The starting design is a 79-residue helical minibinder directed at a bacterial DUF4258 domain-containing protein. All structures and outcomes described here are computed, and none has been measured in the laboratory.

Target sequence: MSETLETVKKLVAAGQVRISEHGYDEIAADGIYVRDILAGVGKATIVEDYPTFPKGRAVLVLQFDRDTQPIHVVWGIPKGLTSPAVVVTAYRPDPDRWDRTFTKRRGKDE

Starting binder sequence: DREDRKKLYKIYKKLLRKLKKRGASPKQIKKFKRIFRELSRNLGKDDKEQFRLAYRIFREFDFDVRDLLELLQFIDIDD

In silico complex, binder last:
């Protein structure tokens, strides 16, 4: 259970969310829509947790878009703050580098 | 600032070590060093370009998201 992910879910449900303007172009280039990120976070599953990252806690999660395709989303909460939840970046995980669940890297996390 | 440059150099050494441990070719290492030099030269200048270069390093060289987050510590992501 990730405290950071649970906090992100609550913040998004309360409308306390921002999208990193610096990462927006890379998200769009992968055909990932912000609406799908927001709609999918309620069912997100943890891939990796970064609760002590110096710039603020963060979490890598698996979500699914409206076409049931996997996306990896990095959520963060700024250091010293309780809001907002920030979409740092998102990308489509490479099936050659992730297992069938897209939650474990092939050959590194065995 | 000078402290940020020290941190960036430590990240560079860690990532270079990871590439060598994976058996990266001399060509891959040369490319990594070139892109990282651009990241270093841009430090403190253009946050959007800093993000783009950090993301390129992360994706092109298959580093972990933890490594990406370390590269992004020098910019304001939620600007």
């Amino acid at each position: 259970m990730s405290e950071t992910l649970e906090t992100v879910k609550k913040l998004v449900a309360a409308g306390q969310v921002r999208i990193s303007e610096h990462g927006y172009d890379e998200i769009a280039a992968d055909g990932i829509y912000v609406r799908d990120i927001l709609a999918g976070v309620g069912k997100a599953t943890i891939v990796e947790d970064y609760p002590t990252f110096p710039k603020g806690r963060a979490v890598l999660v698996l979500q699914f878009d409206r076409d049931t395709q996997p996306i990896h989303v990095v959520w963060g909460i700024p250091k010293g703050l309780t809001s907002p939840a920030v979409v740092v970046t998102a990308y489509r995980p490479d099936p050659d580098r992730w297992d069938r669940t897209f939650t474990k890297r092939r050959g590194k996390d065995e | 600032d000078r402290e940020d440059r020290k941190k960036l150099y430590k990240i560079y050494k860690k990532l270079l070590r990871k590439l060598k441990k994976r058996g990266a070719s001399p060509k891959q290492i040369k490319k990594f060093k070139r892109i990282f030099r651009e990241l270093s030269r841009n430090l403190g200048k253009d946050d959007k370009e800093q993000f783009r270069l950090a993301y390129r390093i992360f994706r092109e060289f298959d580093f972990d998201v933890r490594d990406l987050l370390e590269l992004l510590q020098f910019i304001d992501i939620d600007d």

The binder rests on its third and fourth helices and the loops after each. From helix 3, Phe51 and Tyr55 lie against the target's helical segment around Glu26, while Lys48 and Arg59 form salt bridges with target Asp25 and Asp30. The connecting loop faces target Arg97 and Arg105, helix 4 covers a hydrophobic patch on the target's strands, and the tail runs past target Ser20 and Val86. Each mutant is compared with the baseline, the best design up to that point.

The first mutant changes valine 65 to leucine in helix 4, and predicted affinity falls sharply. The valine packs against target Tyr50, Leu60, Val74 and Tyr91. Leucine adds a backbone hydrogen bond with target Glu48 but loses Tyr91, suggesting that the site fits a compact side chain better.

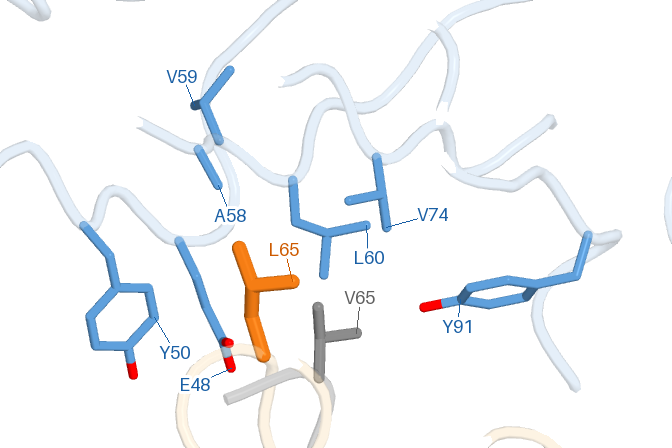
Valine 65 to leucine near target Tyr50, Leu60, Val74 and Tyr91, with the old side chain gray, the new one orange and target residues blue. The close-ups each come from a single predicted structure, whose polar contacts are dashed; only those that persist from model to model count as bonds in the text.

Combining aspartate 62 to tryptophan in the connecting loop with leucine 68 to threonine in helix 4 scores far below the baseline. Trp62 trades salt bridges with target Arg97 and Arg105 for packing on Tyr91 and a backbone hydrogen bond with Arg97. Thr68 gives up a faint contact with target Thr89, and binder Val65 loses target Val74. Either mutation could be responsible.

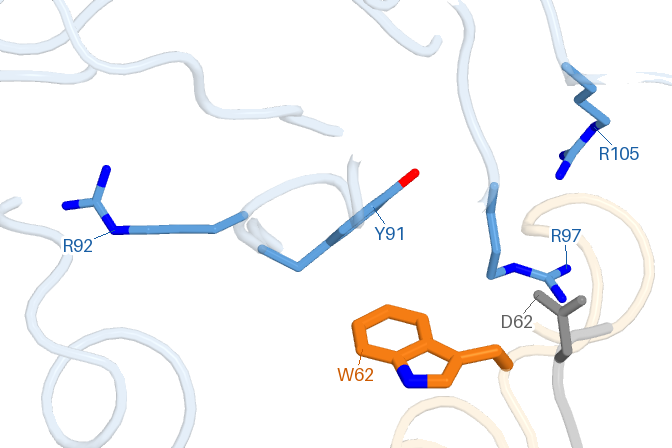
Aspartate 62 to tryptophan, with target Tyr91, Arg92, Arg97 and Arg105.

Aspartate 47 to glutamine, in helix 3, leaves predicted affinity essentially unchanged. Glutamine only grazes target His22, where aspartate packed, and binder Ile75 picks up that contact.

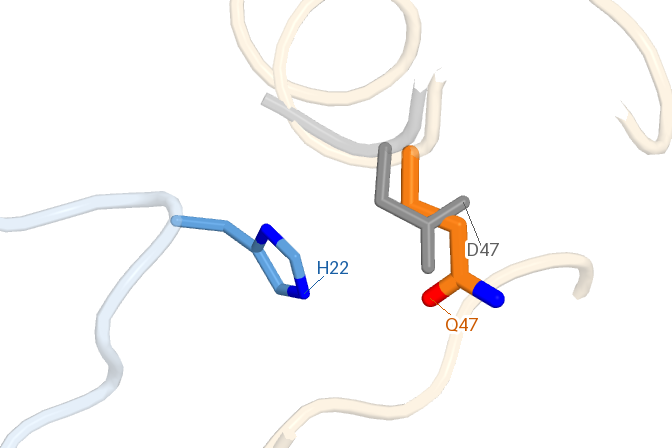
Aspartate 47 to glutamine beside target His22.

With aspartate 78 to phenylalanine in the tail, predicted affinity rises. Aspartate packed only on target Val86, whereas the ring also reaches Lys55, Gly56, Gly76, Ile77, Pro78 and Val88. This largely nonpolar surface probably suits an aromatic group better than a carboxylate. Binder Arg66 also gains a salt bridge with target Glu48. The mutant becomes the baseline.

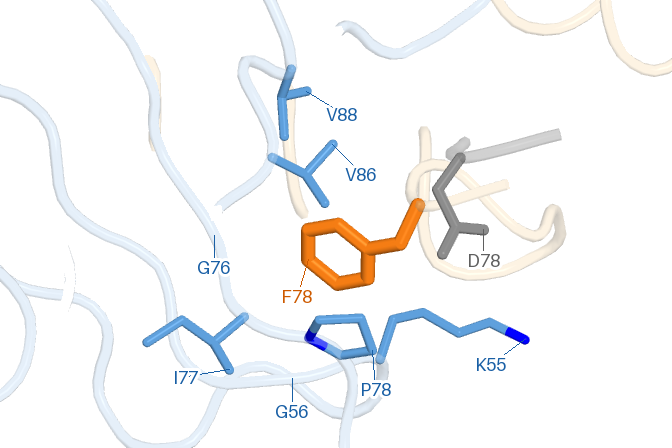
Aspartate 78 to phenylalanine among target Lys55, Gly56, Gly76, Ile77, Pro78, Val86 and Val88.

A mutant carrying phenylalanine 58 to leucine in helix 3, plus aspartate 62 to lysine and phenylalanine 63 to alanine in the loop, scores below the baseline. Leu58 still packs on target Tyr91, but Lys62 puts a positive charge where aspartate paired with two target arginines. Binder Val65 also loses target Tyr50 and Leu60. Charge repulsion and disturbed packing are both plausible causes.

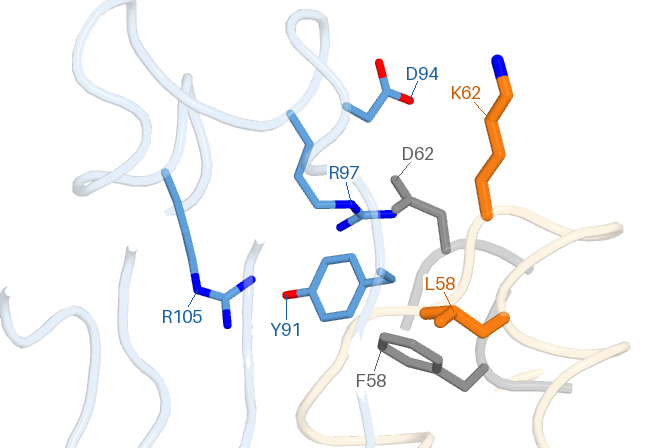
Aspartate 62 to lysine and phenylalanine 58 to leucine, with target Tyr91, Arg97 and Arg105.

Tyrosine 55 to histidine in helix 3, together with aspartate 79 to glutamine at the tail's end, scores above the baseline. His55 keeps the packing on target Glu26 and adds a hydrogen bond to Thr89. Gln79 turns a loose approach into a backbone-to-backbone hydrogen bond with target Glu21. Either new bond may help, and both mutations are carried forward.

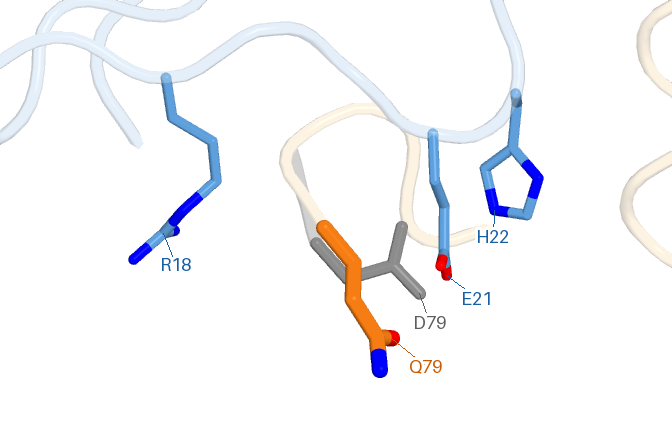
Aspartate 79 to glutamine near target Arg18, Glu21 and His22.

Predicted affinity falls with leucine 68 to arginine. Where leucine only brushed target Thr89, arginine forms a salt bridge with Glu26. However, binder His55 loses its hydrogen bond to Thr89, and binder Lys48 loses its bonds to target Glu21 and Asp25. The new pair seems to cost more than it supplies.

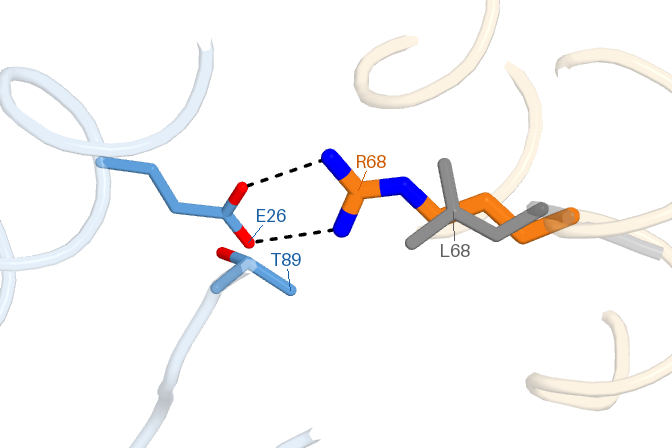
Leucine 68 to arginine, with target Glu26 and Thr89.

Arginine 22 to tryptophan, in helix 1, scores level with the baseline. It removes a positive charge near target Arg97 and packs on target Lys108, but neither effect appears to matter much.

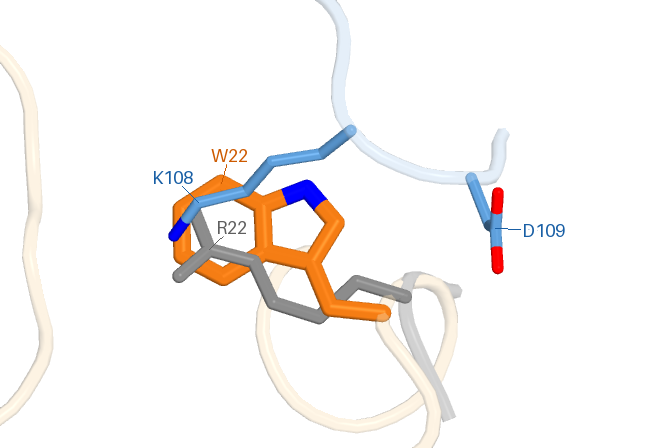
Arginine 22 to tryptophan near target Lys108 and Asp109.

Pairing phenylalanine 58 to methionine with aspartate 64 to serine, in the connecting loop, also leaves predicted affinity steady. Methionine preserves the packing on target Tyr91. Serine touches target Arg105 without the former salt bridge, which therefore looks dispensable.

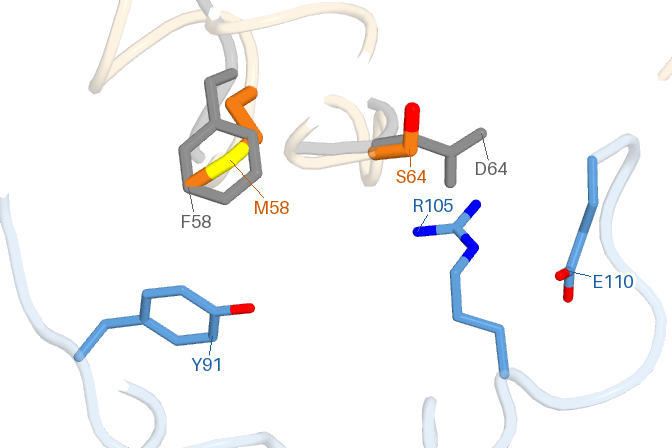
Aspartate 64 to serine and phenylalanine 58 to methionine, with target Tyr91, Arg105 and Glu110.

Aspartate 47 to glutamate with valine 65 to lysine brings a steep fall in predicted affinity. Glu47 gains a hydrogen bond to target His22. Lys65 keeps target Leu60 and reaches Trp98, but loses Tyr50, Val74 and Tyr91. A long, charged side chain in this hydrophobic site is the likelier cause, given that even leucine fares poorly there.

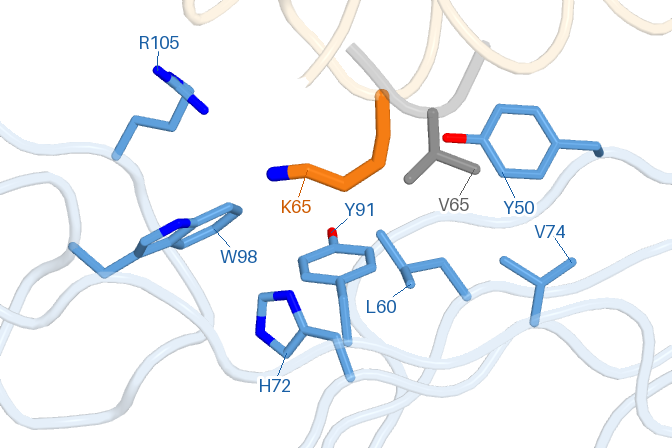
Valine 65 to lysine among target Tyr50, Leu60, Val74, Tyr91 and Trp98.

Glutamine 73 to proline, in helix 4, scores well below the baseline. Packing on target Phe53 gives way to a backbone hydrogen bond with Lys55. That exchange hardly explains so large a drop, but proline lacks an amide hydrogen and may distort the helix leading into the tail.

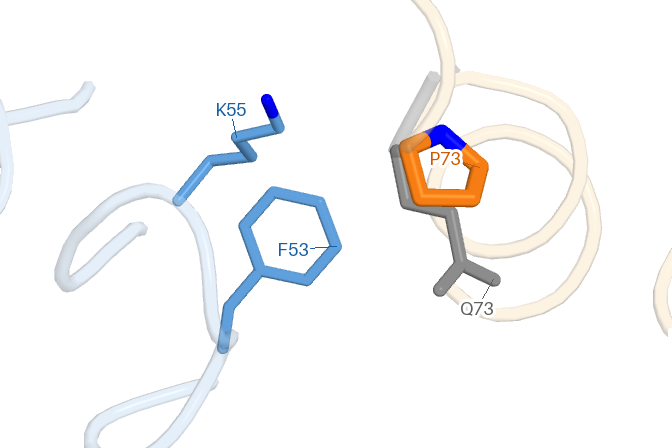
Glutamine 73 to proline beside target Phe53 and Lys55.

The next mutant combines lysine 21 to arginine in helix 1, aspartate 64 to serine, and isoleucine 77 to proline in the tail; predicted affinity rises. Position 21 has no lasting target contact in either form, and Ser64 only skims target Arg105. Pro77 keeps the backbone hydrogen bond with target Ser20 and the packing on Phe53, while exchanging Val88 for Lys55. Binder Phe78 now reaches target Phe53 too. Proline may stiffen the tail in a useful shape, although its contribution is not isolated. All three mutations enter the baseline.

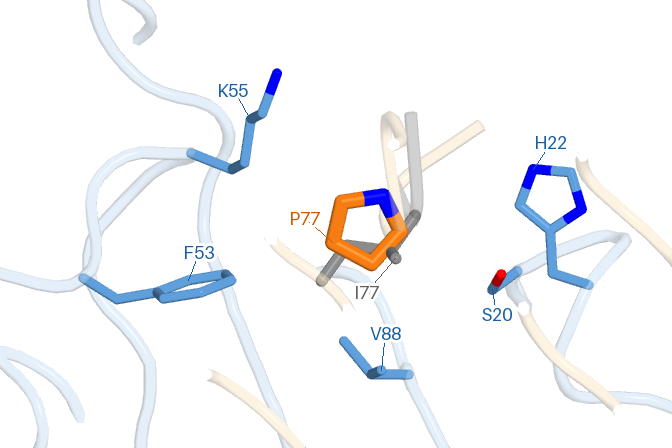
Isoleucine 77 to proline, with target Ser20, His22, Phe53, Lys55 and Val88.

Lysine 18 to glutamate in helix 1, with leucine 72 to phenylalanine in helix 4, makes little difference to predicted affinity. Phe72 packs more fully on target Val88, while Glu18 loses faint contacts with target Asp109 and Glu110, and binder Arg22 loses a salt bridge to Asp109. These effects may be small or may cancel.

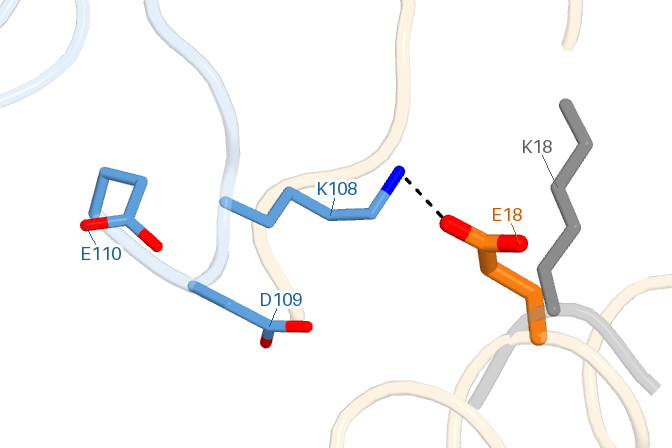
Lysine 18 to glutamate near target Lys108, Asp109 and Glu110.

When aspartate 47 to histidine accompanies aspartate 67 to histidine and leucine 69 to tryptophan, both in helix 4, predicted affinity falls. The histidines hardly engage the target. Trp69 keeps target Tyr50 and Phe53 and adds Ala58, Val74 and Val88, yet binder Pro77 and Phe78 both lose Phe53. The bulky ring may be crowding the tail.

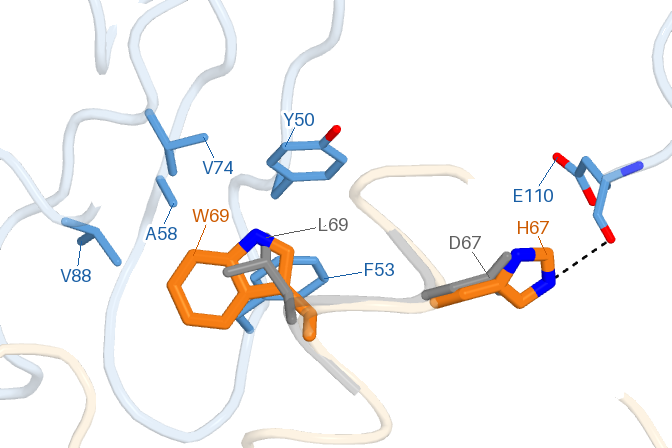
Leucine 69 to tryptophan and aspartate 67 to histidine, with target Tyr50, Phe53, Ala58, Val74, Val88 and Glu110.

The combination of phenylalanine 51 to methionine, leucine 69 to methionine and leucine 72 to aspartate scores far below the baseline. Met69 preserves leucine's contacts, but Met51 retains only target His22, losing Gly23, Glu26 and Val88. Asp72 places a charge where leucine lay near Val88, and binder Lys48 and His55 lose their bonds to target Asp25 and Thr89. Reduced hydrophobic cover is a likely cause, though no single mutation can be blamed.

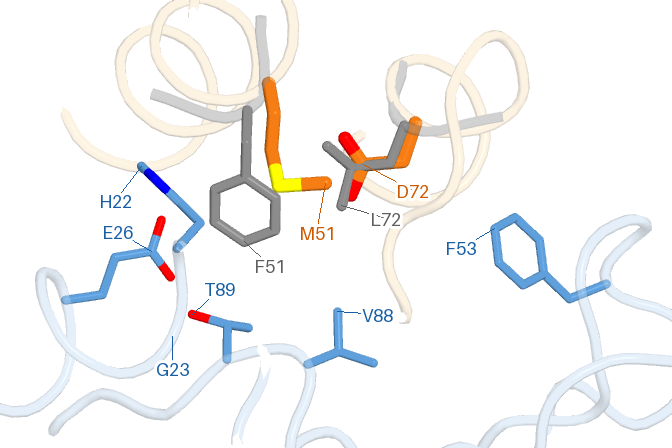
Phenylalanine 51 to methionine and leucine 72 to aspartate, with target His22, Gly23, Glu26, Val88 and Thr89.

Aspartate 62 to asparagine scores on a par with the baseline. Both salt bridges disappear, while packing on target Arg97 and a backbone hydrogen bond with Arg105 remain. A small polar residue appears sufficient here, even without a charge.

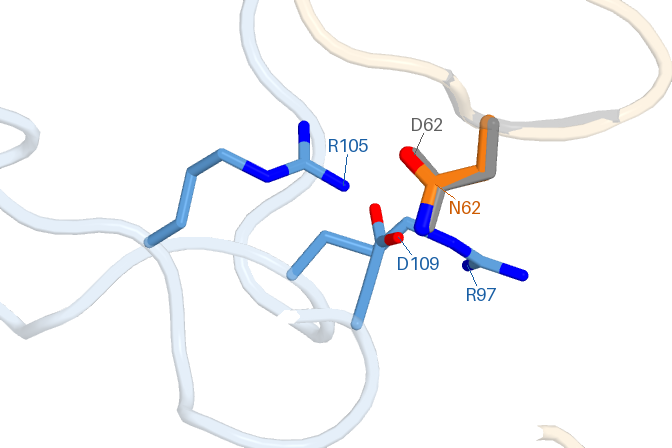
Aspartate 62 to asparagine near target Arg97, Arg105 and Asp109.

The best design overall carries Arg21, His55, Ser64, Pro77, Phe78 and Gln79. It scores far above the starting design, and its interface is predicted with confidence.

Final binder sequence: DREDRKKLYKIYKKLLRKLKRRGASPKQIKKFKRIFRELSRNLGKDDKEQFRLAHRIFREFDFSVRDLLELLQFIDPFQ

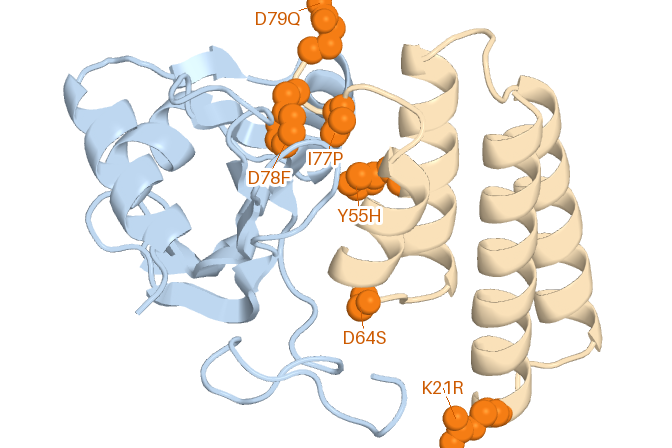
The final complex, with the target pale blue, the binder pale orange and side chains that differ from the start as orange spheres.

For this target, the predictions favor a compact valine at binder position 65, seated among target Tyr50, Leu60, Val74 and Tyr91, and an aromatic ring at 78 covering the surface around target Val86 and Val88. The tail, with Pro77 and Gln79, adds backbone hydrogen bonds along target Arg18, Ser20 and Glu21. On less direct evidence, they favor phenylalanine at 51, histidine at 55 bonded to target Thr89, and a moderately sized hydrophobic residue at 69, with binder Lys48, Arg59 and Arg66 paired to target Asp25, Asp30 and Glu48. Position 62 accepts aspartate or asparagine, and positions 22 and 64 tolerate the changes tried.

The predictions argue against longer side chains at 65, proline at 73 and arginine at 68. They also caution against tryptophan or lysine at 62, tryptophan at 69 and aspartate at 72, although these appear only in combinations. Extra contacts are not favored when they displace the existing packing and hydrogen bonds.